Computed point mutations in a helical minibinder against peptide deformylase

The first histidine of the HECDH motif marks this site: in peptide deformylase, the enzyme that trims the formyl group from new bacterial proteins, that motif helps hold the catalytic metal. The target here is the peptide deformylase of Acidaminococcus sp. CAG:542, and the binder is an 85-residue minibinder built of four helices.

Target sequence: MIIDAGDGAGIREFVNPVLTDPVGEAVDSEGCLSVPDYEGEVKRAAQITVHFQDRKGDHYRLTADGLLARALQHECDHLEGVLFIDKAISLSAKPREGQE
Starting binder sequence: LYNQLKRAFNDFTNVIKSLKSERGKRRVKGMSKMQKRYVRRMIRIYRRLKKLMKKAKKNKKDKKLLRRIRRLSKRFQSYFFSAFV

Predicted structure:
Amino acid sequence: MIIDAGDGAGIREFVNPVLTDPVGEAVDSEGCLSVPDYEGEVKRAAQITVHFQDRKGDHYRLTADGLLARALQHECDHLEGVLFIDKAISLSAKPREGQE
Amino acid sequence: LYNQLKRAFNDFTNVIKSLKSERGKRRVKGMSKMQKRYVRRMIRIYRRLKKLMKKAKKNKKDKKLLRRIRRLSKRFQSYFFSAFV
């Protein structure tokens, strides 16, 4: 699993990710290339801890919030065949180009 | 509300900085045409957010301005997820 949430470290690779210790809640917008015409409001934990390995199998732990926390939860759902539309509390059509 | 929007904006700034790095440039180069379109939309929205955040810093209680910032922030996130996640 590869996530780049722009935390200053660049592209992150998370091998065998496991999420633990959810804290708080936040509702915010998500999209997905698989559902190009829609965006949705999704409730996620505001903070979450990811346990993962690098390519050598060494173990790491990172506590994330904000955009990275949301991205981790979104991508871990994909590993289980779950899309954001399955969890969205509301869905909206994306605006046409130039109407933002 | 301002403090929440500022935290989100800081995350977006880091995303944009990551895209300008050597690794980020290689990733964008390998994207599909649709993903590249979302990246361009993200960059355009970020430029507007940057200007609006400067104004909001001077007037943190301007609810109309903060609502506009929130709408653009949600749009940025939607495109970010569509292109990268």

That histidine is the target's H74. Around it lie L67, R70, A71 and E75 on the same helix, E30, E39 and E41 on strands, and loops carrying D4, L33, K94, E97 and E100. Binder helix 4 crosses the middle of this surface, helix 1 lies near D4 to G6, and helix 3 runs towards E97 and E100. Everything below is computed, structures and outcomes alike: binding is predicted from a model's own score of the interface, and nothing has been measured. Each mutant is compared with the parent, meaning the best design so far.

Mutant 1, R48K. R48, on binder helix 3, has no steady contact with the target. I'd call R48K neutral for binding the target, as a prediction, and the parent is kept. K48 finds no steady contact either. The swap preserves the positive charge, which probably explains why so little changes.

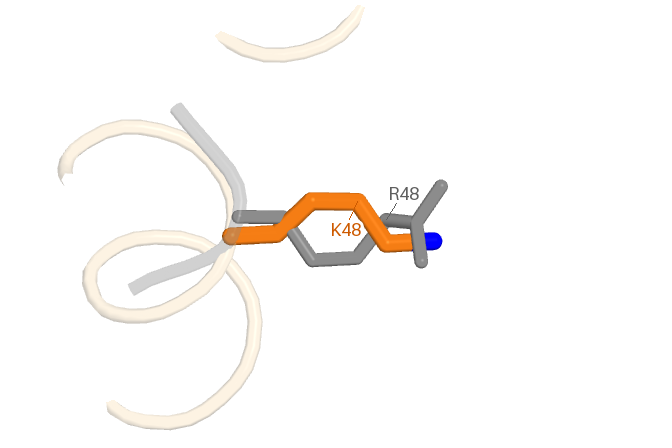
Close-up of R48K, old side chain gray and new one orange; target residues would be blue, but none is close enough to be drawn. These views use one predicted model apiece and draw its polar contacts as dashes; the discussion ignores those that don't recur across predictions.

Mutant 2, Q77A. Q77, on binder helix 4, hydrogen-bonds to the backbone of the target's S29 and rests against L67. The Q77A variant's affinity for the target is estimated to be close to that of the parent, which stays in place. A77 keeps only a slight contact with S29, and binder R27 loses its contact with I11. The glutamine's hydrogen bond therefore seems to contribute little overall.

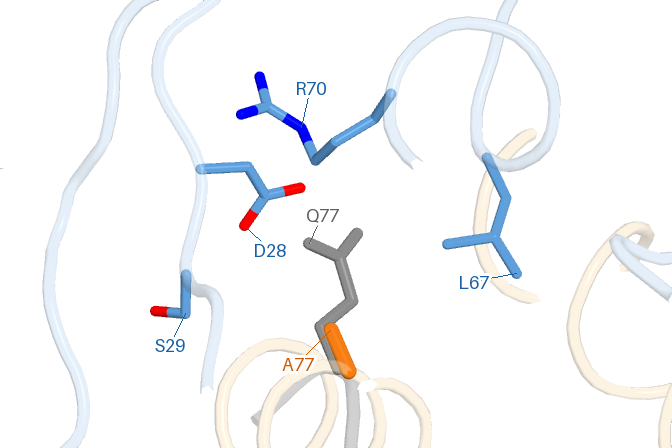
Close-up of Q77A with target residues D28, S29, L67 and R70.

Mutant 3, Y79K. Y79, on helix 4, contacts the target's E100 and hydrogen-bonds to it. The Y79K variant's predicted binding to the target underperforms the parent, which is retained. K79 makes no steady contact, and nearby R75 and S82 lose theirs with E39, P95 and K94. Lysine could in principle pair with an acid, but here the loss of the aromatic ring probably matters more.

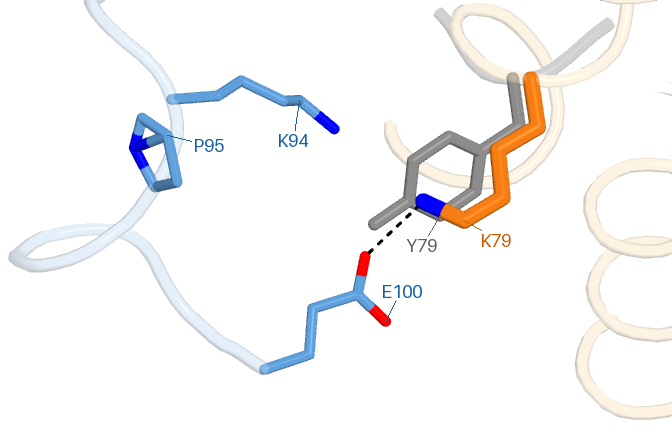
Close-up of Y79K with target residues K94, P95 and E100.

Mutant 4, V15N. V15, on helix 1, sits against the target's A5. I'd call V15N a loser for binding the target, by the model's estimate, so the parent stands. N15 only grazes A5, G6 and L67. Its neighbors D11 and N14 lose their hydrogen bonds to the backbones of L67 and G6, although Y38, K74 and Y79 gain contacts. A polar side chain is probably a poor match for nonpolar A5.

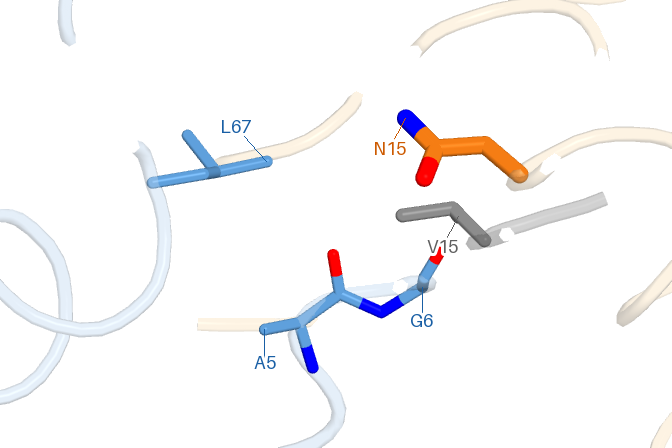
Close-up of V15N with target residues A5, G6 and L67.

Mutant 5, Q35I. Q35, on helix 3, lies against the target's L33. The Q35I variant's affinity for the target is estimated to be lower than that of the parent, which is unchanged. I35 still rests on L33, while Y38 and S82 pick up contacts with L33 and C32. D11 loses its hydrogen bond to the backbone of L67. On balance these contacts do not explain the result.

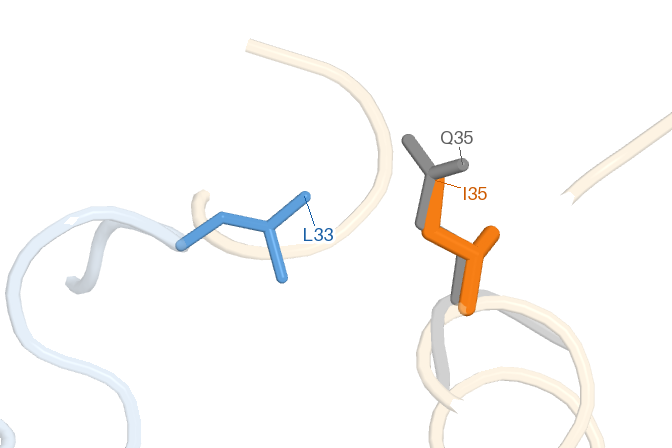
Close-up of Q35I with target residue L33.

Mutant 6, R27K + F81Y. R27, on helix 2, touches the target's I11. F81, on helix 4, fills a pocket formed by E30, G31, L67, R70, A71 and H74. The R27K + F81Y variant's binding to the target is predicted to underperform the parent, which is kept. K27 hardly reaches I11. Y81 keeps all of the phenylalanine's contacts and adds hydrogen bonds to the backbones of L67 and A71, while Q77 loses its own to S29. The contacts do not account for the drop, and the two mutations are not separated.

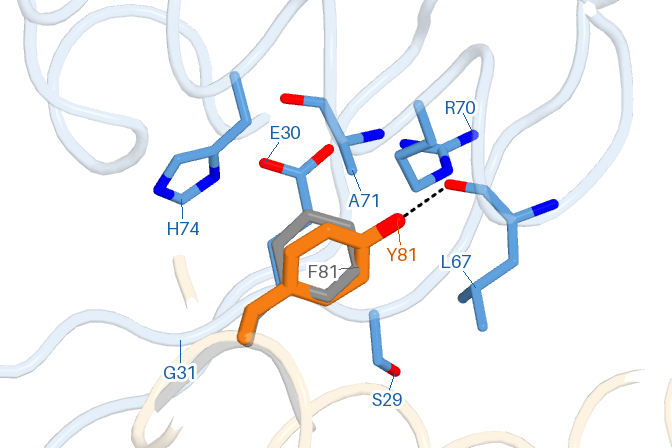
Close-up of F81Y with target residues S29, E30, G31, L67, R70, A71 and H74.

Mutant 7, F80Y. F80, on helix 4, rests on the target's D4 and L67. I'd call F80Y a winner for binding the target, as a prediction, and it becomes the new parent. Y80 holds both contacts and adds a hydrogen bond to the backbone of D4. Y38 now touches K94 and R48 reaches the backbone of E100, while D11 and R27 lose contacts. The likely gain is a polar group added without giving up the ring.

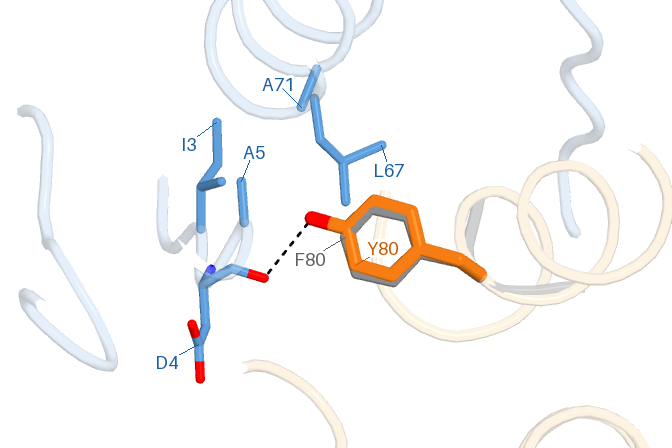
Close-up of F80Y with target residues I3, D4, A5, L67 and A71.

Mutant 8, R41Y. R41, on helix 3, lies along the target's E97. The R41Y variant's affinity for the target is estimated to be lower than that of the parent, which remains. Y41 still touches E97 and hydrogen-bonds to the backbone of Q99, but R44, R48 and Y79 all lose their bonds to E100. Removing a positive charge beside two acids, E97 and E100, is a plausible cause.

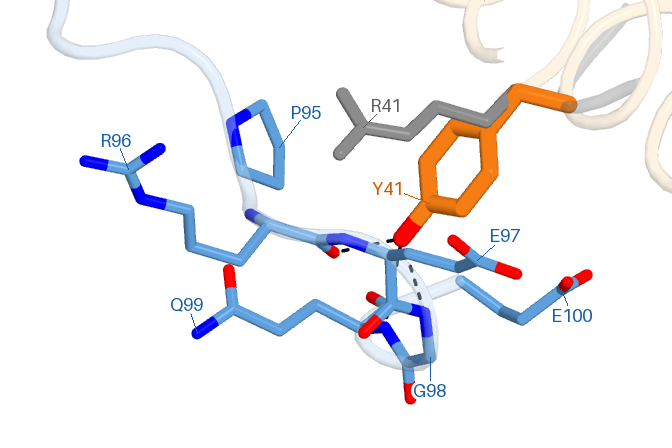
Close-up of R41Y with target residues P95, R96, E97, G98, Q99 and E100.

Mutant 9, S78E. S78, on helix 4, hydrogen-bonds to the target's E39. The S78E variant's predicted binding to the target falls far below the parent's, and the parent is kept. E78 touches S29 and E39 but brings a negative charge close to another one, and Y38 and R44 lose contacts elsewhere. Repulsion between the two glutamates is the likely reason.

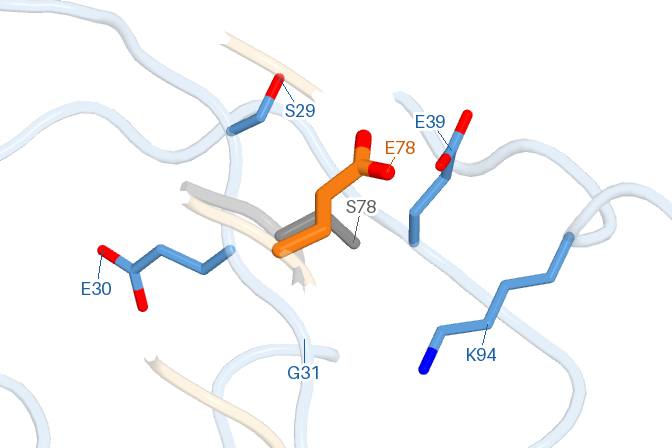
Close-up of S78E with target residues S29, E30, G31, E39 and K94.

Mutant 10, N14G + Y80F. N14, on helix 1, hydrogen-bonds to the backbone of the target's G6. Y80 hydrogen-bonds to the backbone of D4 and rests on D4 and L67. I'd call N14G + Y80F a loser for binding the target, on the model's evidence, so the parent stands. G14 has only a faint contact with G6, and F80 keeps its packing but not its hydrogen bond. Losing two polar contacts probably hurts, though the share of each mutation is unknown.

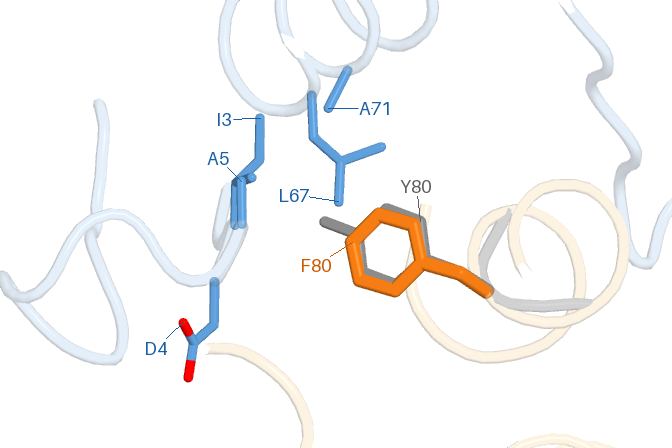
Close-up of Y80F with target residues I3, D4, A5, L67 and A71.

Mutant 11, R26A + Q77A. R26, on helix 2, has no steady contact with the target, while Q77 again bonds to the backbone of S29 and touches L67. The R26A + Q77A variant's affinity for the target is estimated to be higher than that of the parent, and both mutations are carried forward. A26 touches nothing and A77 only brushes S29. D11 regains its bond to the backbone of L67, while S82 loses one to C32. The contacts do not clearly explain the gain. Q77A alone was neutral in an earlier parent, so neither mutation can claim the credit.

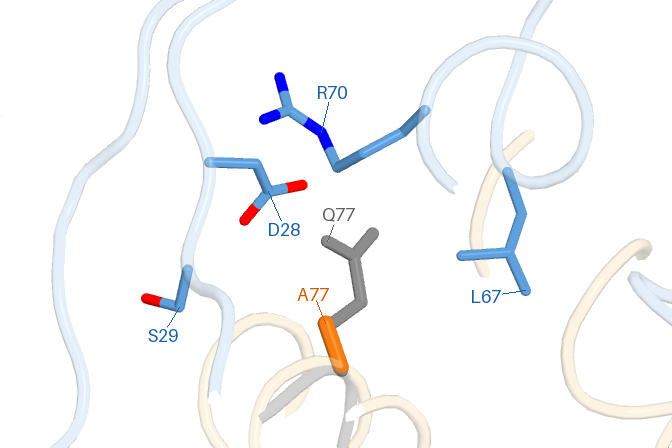
Close-up of Q77A with target residues D28, S29, L67 and R70.

Mutant 12, Y80D. Y80 hydrogen-bonds to the backbone of the target's D4 and rests on L67. The Y80D variant's predicted binding to the target is far weaker than the parent's, and the parent is kept. The model finds no reliable placement for this mutant, so its contacts cannot be read. Aspartate lacks the ring and puts a negative charge near D4, which probably counts against it.

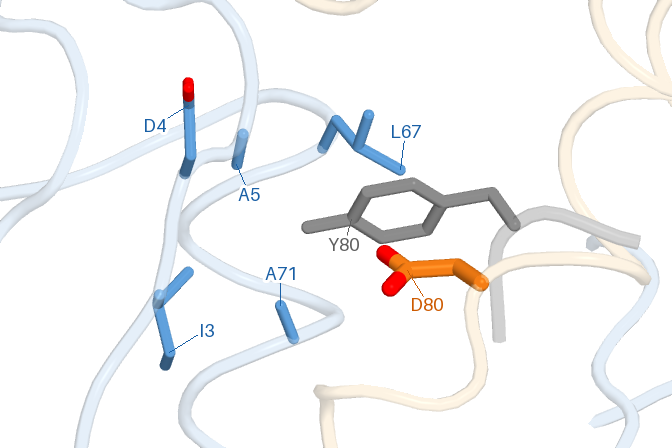
Close-up of Y80D, laid onto the earlier design's pose, with target residues I3, D4, A5, L67 and A71.

Mutant 13, K74E. K74, on helix 4, touches the target's S29 and forms a salt bridge with E41. I'd call K74E a heavy loser for binding the target, as predicted, and the parent remains. Again the modelled pose is too uncertain to read. Reversing the charge would turn attraction to E41 into repulsion, the likely cause.

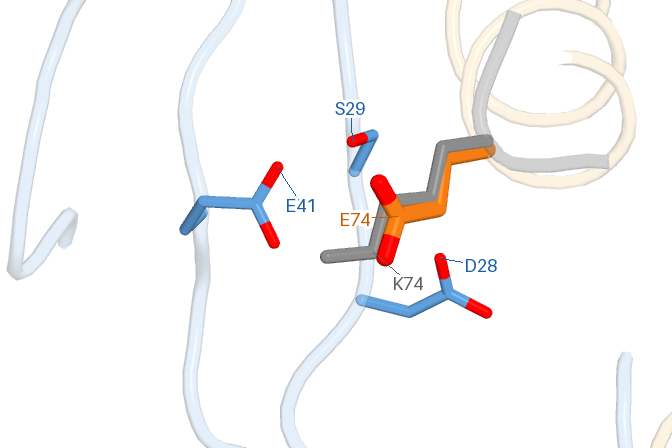
Close-up of K74E, laid onto the earlier design's pose, with target residues D28, S29 and E41.

Mutant 14, V85F. V85, at the binder's C-terminal end, touches the target's H74 and E75. The V85F variant's affinity for the target is estimated to be higher than that of the parent, and F85 is carried forward. F85 keeps both contacts and adds I3 and A71. A larger nonpolar side chain covering more of the surface is the probable reason.

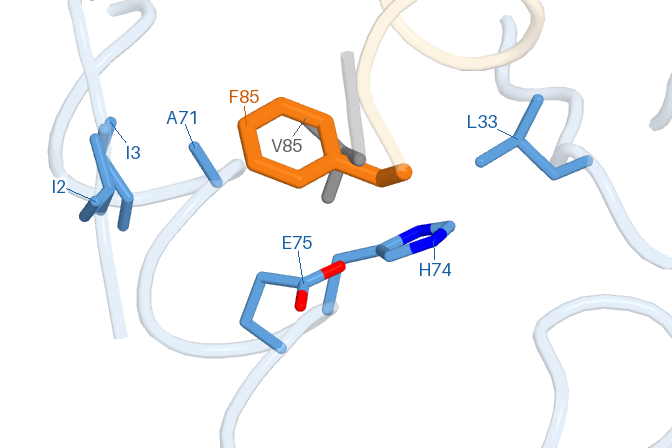
Close-up of V85F with target residues I2, I3, L33, A71, H74 and E75.

Mutant 15, V15E + A83R. V15 rests on the target's A5, and A83, on helix 4, makes only marginal contact with L33. The V15E + A83R variant's binding to the target is predicted to fall far short of the parent, which is unchanged. No dependable pose emerges. Charge replacing two small nonpolar side chains is a likely problem, but the two mutations cannot be told apart.

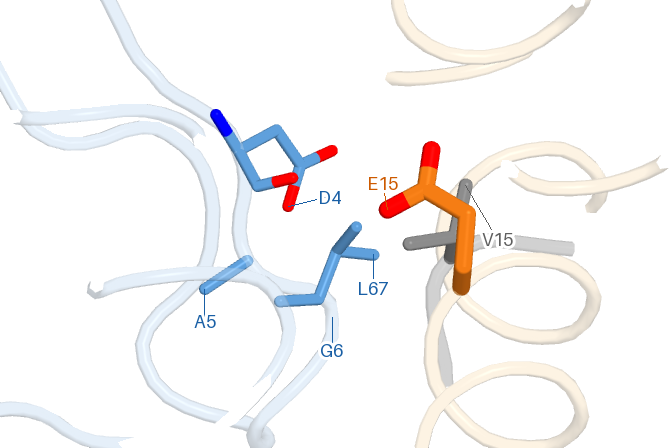
Close-up of V15E with target residues D4, A5, G6 and L67.

Mutant 16, R48K + F81L. R48 now hydrogen-bonds to the backbone of the target's E100, and F81 fills its pocket from E30 to H74. I'd call R48K + F81L a severe loser for binding the target, as a prediction, and the parent stays. K48 keeps its bond, but L81 loses G31 and L67. D11 also lets go of L67, and R41 loses its salt bridge with E97. The smaller, non-aromatic leucine probably fills the pocket less well, though the pair was not separated.

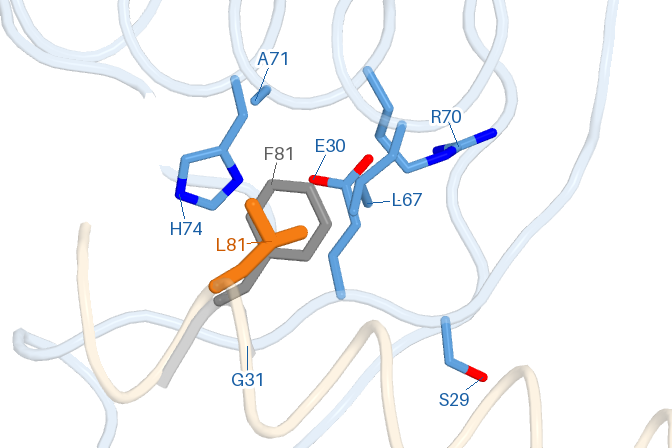
Close-up of F81L with target residues S29, E30, G31, L67, R70, A71 and H74.

Mutant 17, R7H + F81E. R7, on helix 1, has no steady contact with the target, while F81 occupies the same pocket as before. The R7H + F81E variant's affinity for the target is estimated to be far lower than that of the parent, which is kept. The pose is unreliable. A charged side chain among L67 and A71, with E30 nearby, is the likelier fault, but R7H is not ruled out.

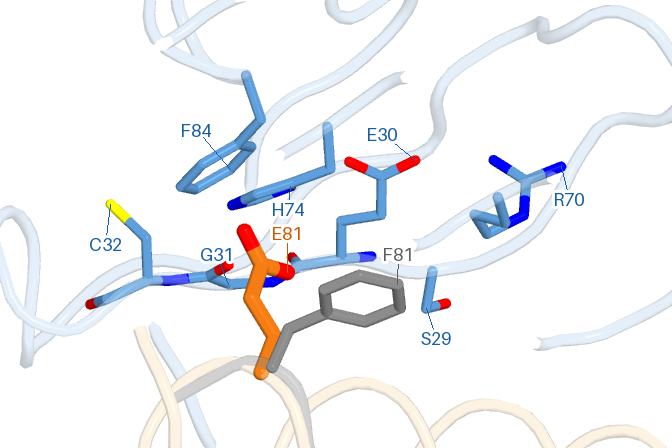
Close-up of F81E, laid onto the earlier design's pose, with target residues S29, E30, G31, C32, R70, H74 and F84.

Mutant 18, A83W. A83 just meets the target's L33. The A83W variant's predicted binding to the target is far poorer than the parent's, so the parent stands. W83 gains nothing at L33. Binder F84 newly touches I3 and D4, but Y38, R48 and R75 lose contacts with K94, E100 and E39. The bulk of tryptophan probably disturbs the fit around it.

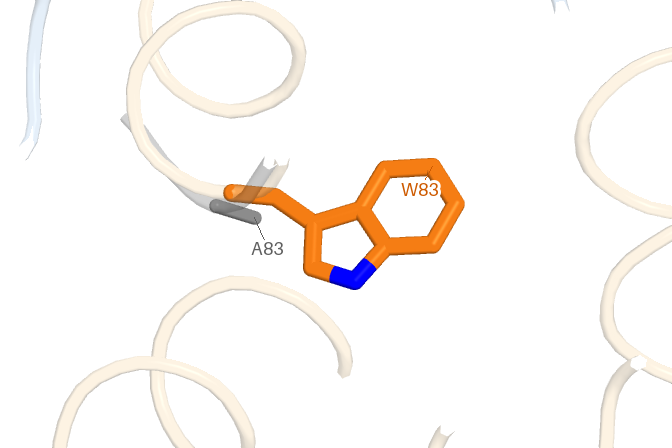
Close-up of A83W; no target residue is close enough to be drawn.

The best design overall is therefore the parent left by V85F, which carries R26A, Q77A, F80Y and V85F. Its binding is predicted to be far better than that of the start, and its modelled interface is confident.

Final binder sequence: LYNQLKRAFNDFTNVIKSLKSERGKARVKGMSKMQKRYVRRMIRIYRRLKKLMKKAKKNKKDKKLLRRIRRLSKRFASYYFSAFF

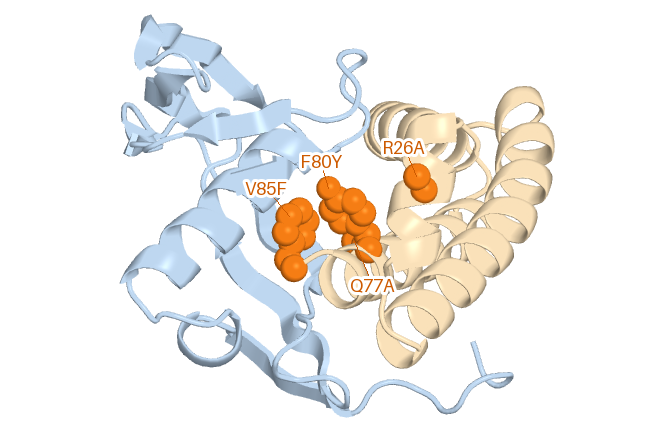
The whole final complex, target pale blue and binder pale orange, with the side chains that differ from the start as orange spheres.

What this target wants, as far as the predictions go, is an aromatic core on helix 4 with positive charge around it. Position 81 favors phenylalanine in the pocket between E30 and H74: tyrosine, leucine and glutamate all came out worse, though each arrived with a second mutation. Position 80 favors tyrosine, which pairs a ring with a polar group near D4, and aspartate there is strongly disfavored. Position 85 favors a large aromatic side chain over I3, A71, H74 and E75.

Around that core, the target's acids set the terms. Lysine at 74 suits E41 and arginine at 41 suits E97, while serine at 78 suits E39. New negative charge at 74 or 78 is heavily penalized. Tyrosine at 79 is preferred over lysine beside E100. Position 15 favors a small nonpolar residue against A5, and position 83 is best left small, since tryptophan alone is costly there. Glutamine at 35 beats isoleucine for reasons the contacts do not show. Positions 48 and 77 look more forgiving: lysine and alanine, respectively, were neutral when tried alone.